Nanobody design against the exodeoxyribonuclease 7 small subunit

The target is the exodeoxyribonuclease 7 small subunit from Colwellia psychrerythraea.

Target sequence: MAKKKLENLSFEESLNELDTIVQSLEQGELSLEESMTLFERGLNLSQLSQVKLQAAEQKVQILLDKNGTAKLTDFDSSAGES

Starting nanobody, numbered sequentially along the chain: DVQLQESGGGLVQAGGSLRLSCAASGSTDLIVLIGWWRQAPGKEREFVARIVLDEVTTLADSVKGRFTISIDSAENTLALQMNRLKPEDTAVYYCFARALGDYWGQGTQVTVSS

Computed backbone of the complex, before any changes:
Amino acid sequence: MAKKKLENLSFEESLNELDTIVQSLEQGELSLEESMTLFERGLNLSQLSQVKLQAAEQKVQILLDKNGTAKLTDFDSSAGES
Amino acid sequence: DVQLQESGGGLVQAGGSLRLSCAASGSTDLIVLIGWWRQAPGKEREFVARIVLDEVTTLADSVKGRFTISIDSAENTLALQMNRLKPEDTAVYYCFARALGDYWGQGTQVTVSS
Repeated sequence: MAKKKLENLSFEESLNELDTIVQSLEQGELSLEESMTLFERGLNLSQLSQVKLQAAEQKVQILLDKNGTAKLTDFDSSAGES
Repeated sequence: DVQLQESGGGLVQAGGSLRLSCAASGSTDLIVLIGWWRQAPGKEREFVARIVLDEVTTLADSVKGRFTISIDSAENTLALQMNRLKPEDTAVYYCFARALGDYWGQGTQVTVSS
């Protein structure tokens, strides 16, 4: 089945695929080649997930600074004009 | 979620050939492992063949040289070509995919008569 390129994955998709890869590796029934192929993909997904998580955390902190502590809104700038 | 639909099972004489297909739909881009498992009456389910990340193919020792597994990415189908069938290949054959969770087809009966 065709795989999305890493740059096209959302954070949730990256975590889901990473979880699936980890489960497959934990079963211990894979060949060396299969395990290395999965492990390489898993390392790339882990790095991508870390980058996306850090970006999300920064976005939340910016929103908290704008609103004190009470609100989280990702789409507010145009809606808040009125 | 992934839906798997098997086809191609049936009755065949020993020495004959049969081609199983498994059509995958849904979140097929999340599949990291897809393959075939089988269960004979009174036995535990056993591995037959798999493909990891559409790249690495592995077959069970009992079917090497007789079975071939392949993917048609355009059709999102997994195929198992079974040649030189033996009565011991008689089983229910299940398509299996690992994506977000584990998904099994309903199985297709393969019966090899002598």

All structures and binding effects described here are computed, and none has been measured.

Per the model, L53→T in CDR2 probably impairs recognition of the target. In the starting design, which serves as the reference, L53 rests against target T37, L38 and R41. Threonine keeps T37 and L38 and adds hydrogen bonds to T37 and, through backbone, to target K3, but it no longer reaches R41. The new polar contacts apparently do not make up for the shorter side chain.

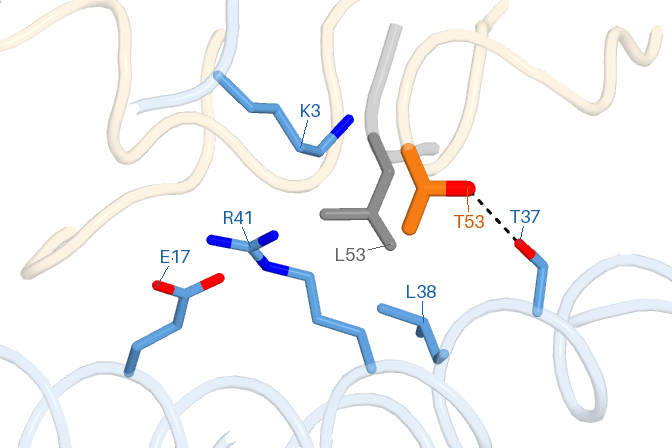
L53→T near target K3, T37, L38 and R41, with the old side chain gray, the new one orange and target residues blue. Dashes in these pictures mark polar contacts in a single prediction; some don't hold up in repeat predictions, and the text doesn't count them.

Relative to the reference, V56→D in CDR2 is predicted to make a poorer binder. The valine lies against target E33, E34 and T37. Aspartate keeps these contacts and hydrogen-bonds to T37, but it brings a negative charge close to E33. Repulsion on this acidic stretch of helix is the likely cost.

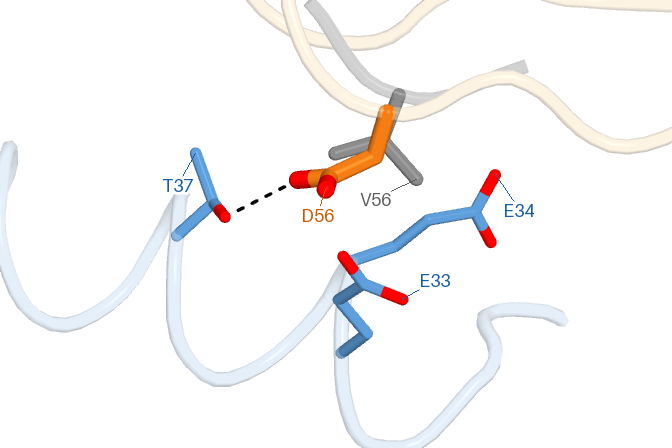
V56→D with target E33, E34 and T37.

With V52→R, also in CDR2, predicted binding suffers badly. V52 sits against target E34 and L38, and with arginine the model cannot place the nanobody reliably. Although a neighbouring glutamate might seem to invite a positive charge, the space probably cannot accommodate so long a side chain.

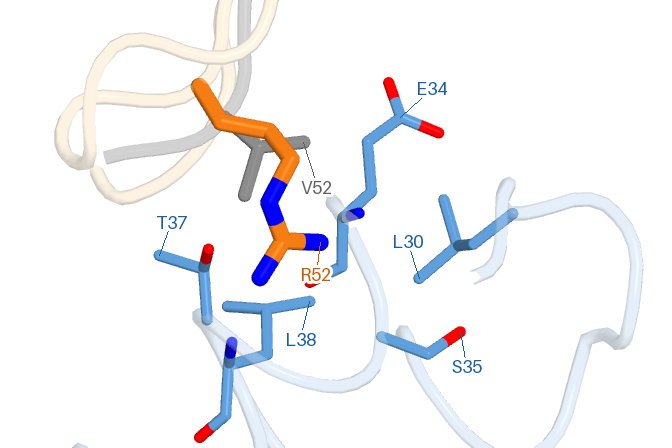
V52→R laid onto the earlier design's pose, with target L30, E34, S35, T37 and L38.

The model suggests that E55→G in CDR2 weakens recognition. The glutamate leans on target T37, whereas glycine makes no consistent contact with the target. The loss may reflect that missing contact, the extra flexibility glycine gives the loop, or both.

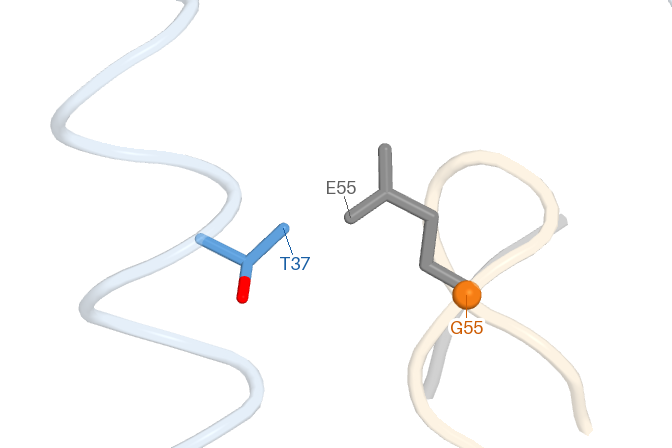
E55→G with target T37.

Together, V52→G and the CDR3 substitution L100→Y give a poorer predicted binder than the reference. V52 had touched target E34 and L38, and L100 had touched target N16, but this variant has no dependable pose. Removing the valine side chain could leave a gap, though the effects of the two substitutions cannot be separated here.

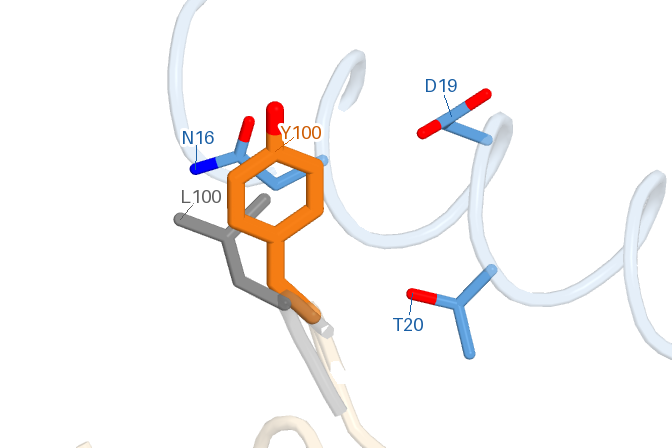
L100→Y with target N16, D19 and T20.

When T28→S in CDR1 is combined with V56→P, computed binding suffers. In the reference, T28 meets target M1 and V56 covers target E33, E34 and T37. The model finds no convincing arrangement for the variant. Proline may distort CDR2 and serine offers M1 less surface, but either could be responsible.

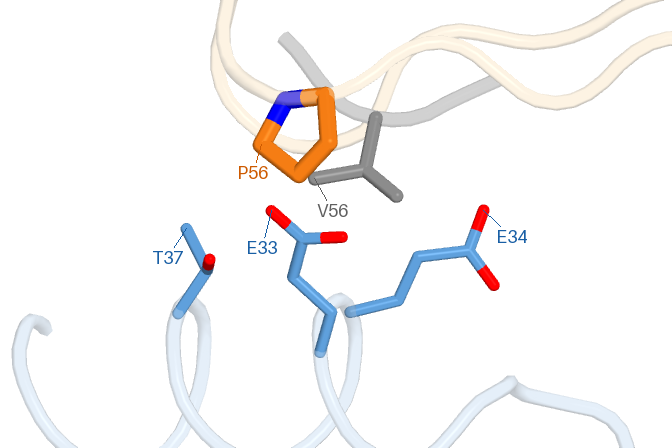
V56→P with target E33, E34 and T37.

According to the model, D54→W in CDR2 probably leaves recognition intact. The aspartate touches target M1 and hydrogen-bonds to its backbone. Tryptophan gives up that bond and lies against M1 and K3, while binder R50 gains packing with target E34. Added surface seems to offset the lost bond, and the reference is unchanged.

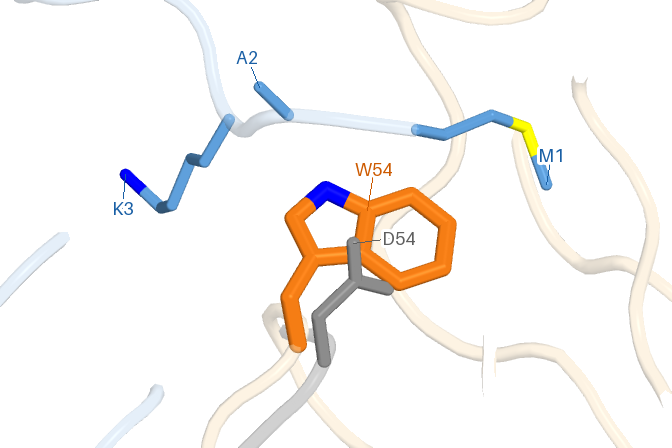
D54→W with target M1, A2 and K3.

Compared with the reference, L53→K with L100→Y yields a binder predicted to be about equivalent. Lysine keeps target L38 and R41, loses T37 and forms a salt bridge with E17, but it also sits near the positive K3 and R41. Y100 retains target N16 and adds a backbone hydrogen bond with T20. Gains and penalties may cancel, and neither substitution is kept. Since L100→Y is tolerated here, V52→G becomes the likelier cause of the loss in their earlier pairing.

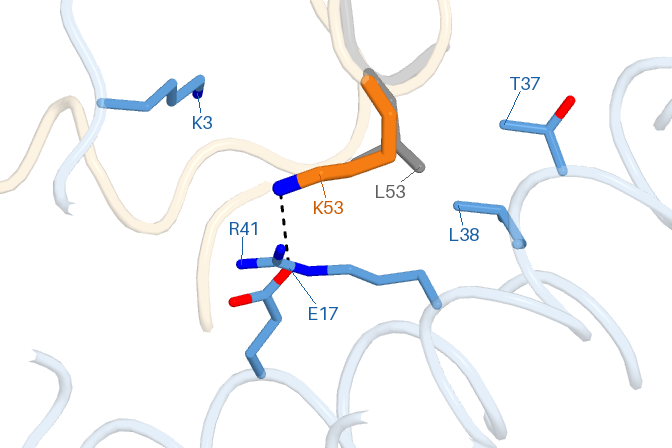
L53→K with target K3, E17, T37, L38 and R41.

For T58→Y in CDR2, modelled binding is essentially unaffected. Threonine hydrogen-bonds to target E34, which tyrosine only grazes. Elsewhere, binder R50 settles against E34 and binder R98 against target Q27, perhaps compensating for the lost bond. The reference keeps T58.

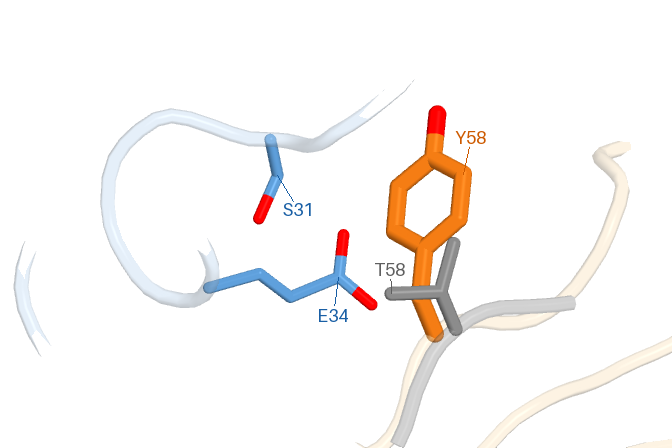
T58→Y with target S31 and E34.

Per the model, V32→H in CDR1 probably enhances recognition. Valine contacts target E17 and T20. Histidine leaves E17, keeps T20, extends to S24 and L38, and hydrogen-bonds to S24. Its ring seems well suited to a site that mixes hydroxyl groups with a leucine, since it offers both a flat packing face and polar nitrogens. This variant becomes the reference.

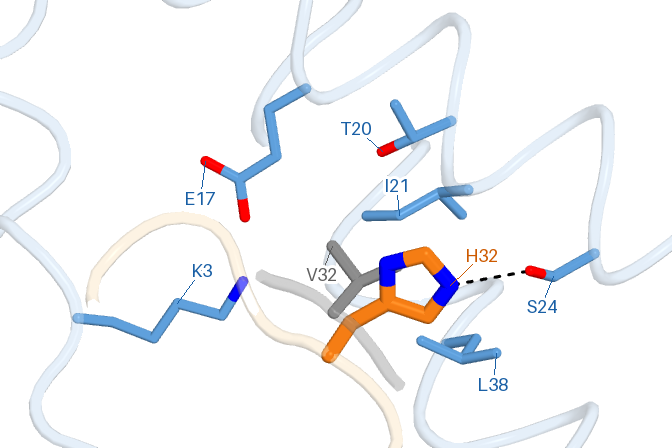
V32→H with target E17, T20, I21, S24 and L38.

Against this new reference, H32→E with R98→Y in CDR3 makes a far poorer binder in the prediction. The pair replaces the residues that hydrogen-bond to target S24 and Q27 respectively, and no trustworthy pose emerges. It also adds a negative charge and removes a positive one opposite an acidic target, which plausibly hurts, although neither substitution is tested alone.

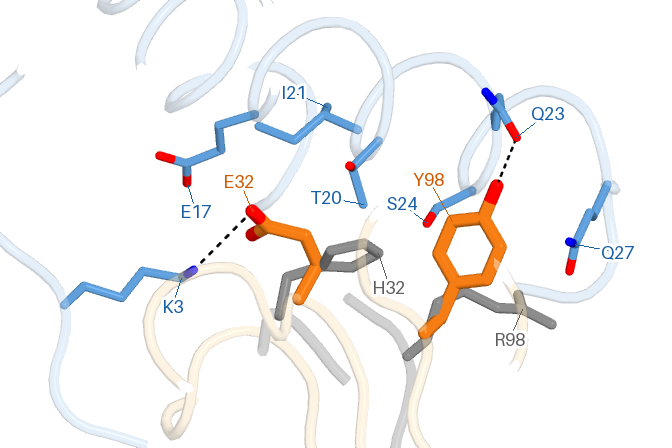
H32→E and R98→Y with target E17, T20, S24 and Q27.

On substituting L53→V, predicted binding suffers severely. In the current reference, leucine spans target K3, T37, L38 and R41, while valine retains only L38 and R41. As with threonine, a short side chain branched close to the backbone seems unable to fill this site. New packing between binder E55 and target T37 does not rescue the variant.

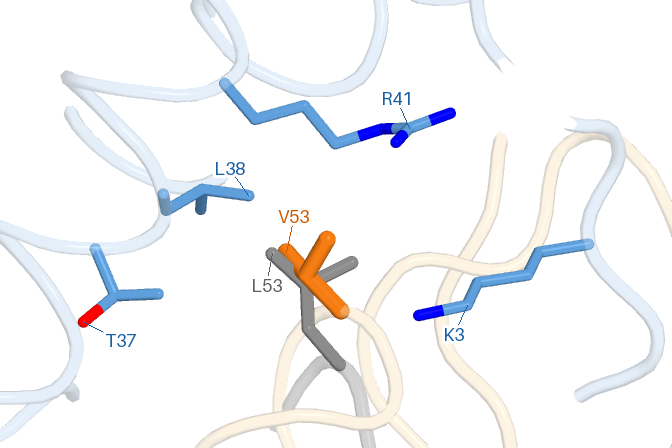
L53→V with target K3, T37, L38 and R41.

In the model, D29→Y in CDR1 leaves recognition much as it was. The aspartate only brushes target A2, K3 and K4. Tyrosine lies against K4, L9 and E13 and hydrogen-bonds to E13. The contacts do not explain why this fuller engagement brings no gain, and the reference stays as it is.

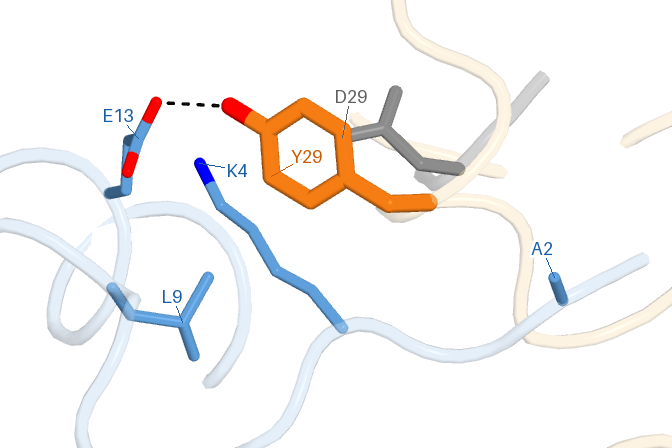
D29→Y with target A2, K4, L9 and E13.

Relative to the reference, L53→F is expected to make a better binder. Phenylalanine keeps the leucine's contacts with target K3, T37, L38 and R41, and its backbone hydrogen-bonds to that of target M1. Around it, binder D54 shifts from target M1 to A2, binder V52 reaches target T37, and binder D29 forms a salt bridge with target K4. The larger ring probably fills the space between the target's helix and N-terminus more completely. F53 joins H32 in the reference.

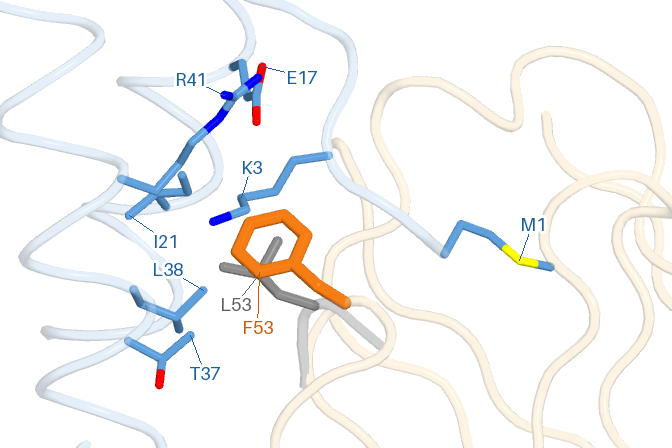
L53→F with target M1, K3, T37, L38 and R41.

With T58→Y made on this background, computed binding suffers. The hydrogen bond to target E34 is again lost, and tyrosine only skims target S31 and E34. This time no compensating contacts appear elsewhere, which may be why a substitution that was neutral in the starting design now carries a cost.

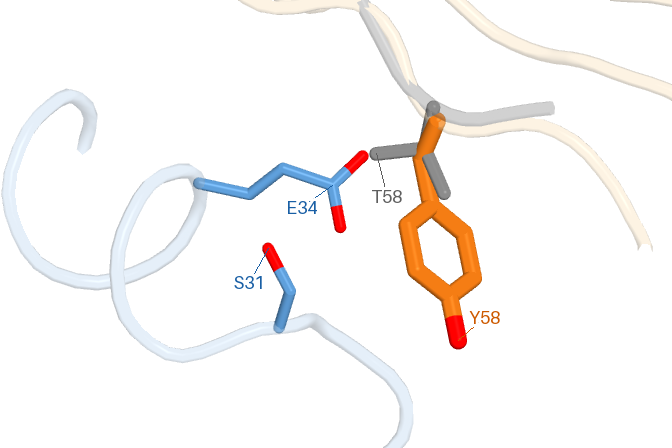
T58→Y with target S31 and E34.

The model indicates that D29→R probably impairs recognition. The aspartate's salt bridge with target K4 gives way to one between arginine and target E13, leaving the new positive charge close to K4. With opposite target charges side by side, reversing the binder's charge appears to be a poor exchange.

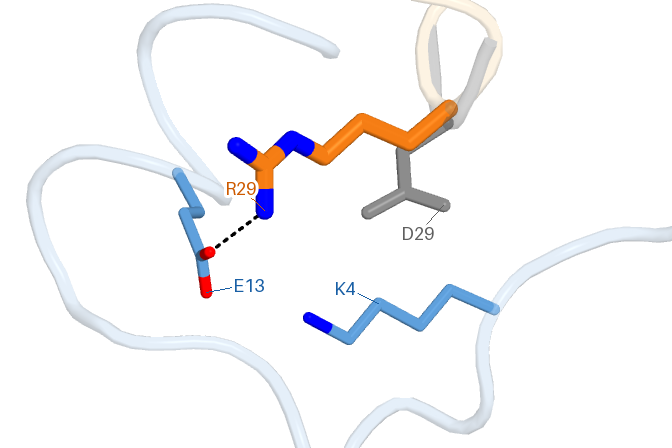
D29→R with target K4 and E13.

D29→Y together with I34→M, both in CDR1, makes a better predicted binder than the reference. Tyrosine trades the salt bridge with target K4 for packing against K4 and E13 and a hydrogen bond to target N16. Methionine rests on target M1, which isoleucine had scarcely reached, and binder L30 gains contact with target T20. Broader packing is a plausible explanation. D29→Y alone was neutral, but that was before F53 was present, so the gain cannot be assigned to M34. Both substitutions enter the reference.

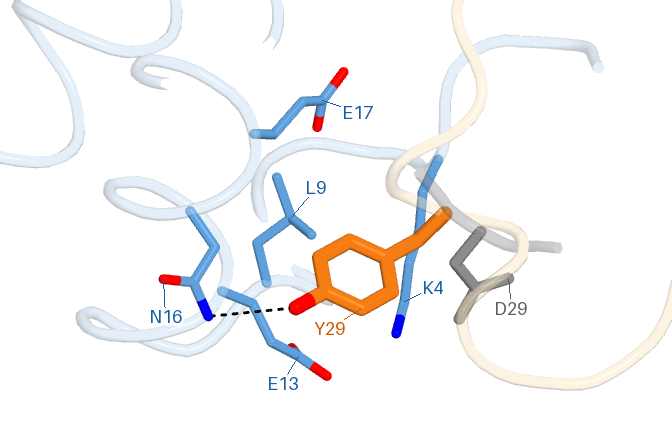
D29→Y with target K4, L9, E13, N16 and E17.

With D54→G, modelled binding drops sharply. The aspartate lies against target A2, while glycine makes only glancing contact with M1 and A2. The adjacent binder F53 gains target I21 but loses its backbone bond to M1. Because tryptophan was tolerated at position 54 earlier, the charge is probably not essential. More likely, a side chain here steadies CDR2 against the target's N-terminus.

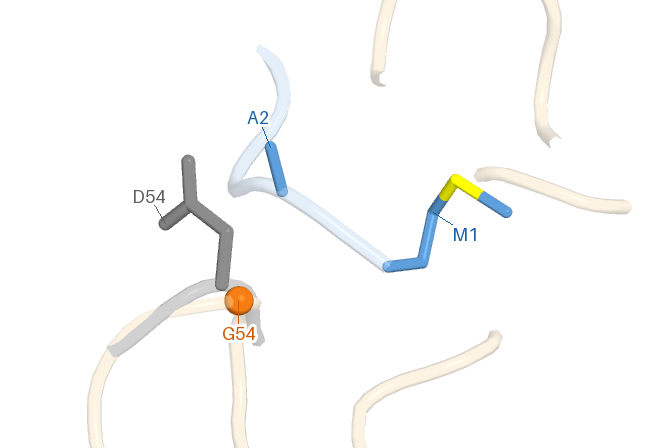
D54→G with target M1 and A2.

Per the model, R98→F probably leaves recognition intact. Arginine's hydrogen bond to target Q27 is replaced by ring contacts with target Q23, S24 and Q27. The backbone bond to target M1 passes from binder F53 to I31, and binder H32 gains target I21. The exchange appears even, so R98 stays. Tolerance of a ring here hints that H32→E was the more damaging partner of R98→Y.

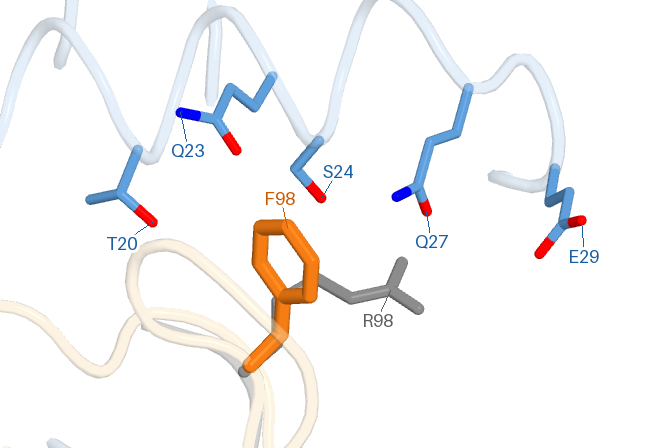
R98→F with target Q23, S24 and Q27.

The best design overall carries D29→Y, V32→H, I34→M and L53→F. It is predicted to bind far better than the starting nanobody, and its interface is modelled with confidence.

Final sequence: DVQLQESGGGLVQAGGSLRLSCAASGSTYLIHLMGWWRQAPGKEREFVARIVFDEVTTLADSVKGRFTISIDSAENTLALQMNRLKPEDTAVYYCFARALGDYWGQGTQVTVSS

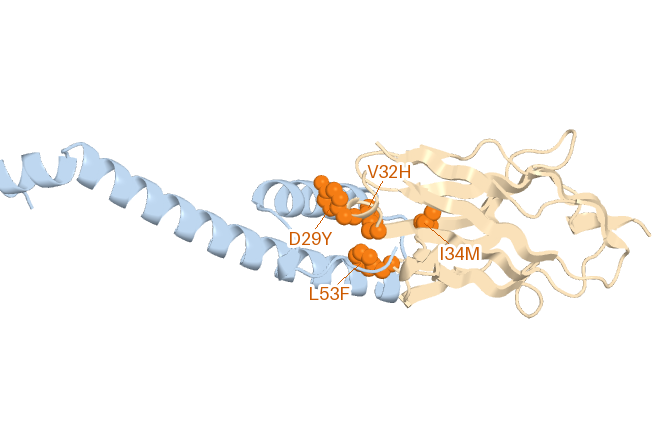
The final complex, with the target pale blue, the binder pale orange and the side chains that differ from the start as orange spheres.

The predictions favor a binder that covers the target's helical surface with CDR1 and CDR2 while also holding its N-terminus. Position 53 prefers a large hydrophobic side chain, with phenylalanine the best tried, spanning target K3, T37, L38 and R41. Position 32 favors histidine, which packs against target T20 and L38 and hydrogen-bonds to S24. Y29 and M34 are favored as a pair, the tyrosine meeting target K4, E13 and N16 and the methionine meeting M1. Contacts with that terminal loop shift between variants, so their details deserve caution.

Along the target's E33 to L38 stretch, the models favor compact hydrophobic valines at binder positions 52 and 56, while binder R50 forms a salt bridge and T58 a hydrogen bond with target E34. Positions 54 and 98 are more permissive, each accepting an aromatic ring without predicted gain. The predictions argue against short branched side chains at 53, arginine at 29 or 52, tyrosine at 58 and glycine at 54 or 55, and probably at 52. They also disfavor an acid at 56 and, less certainly, at 32, where it would lie near the target's own glutamates.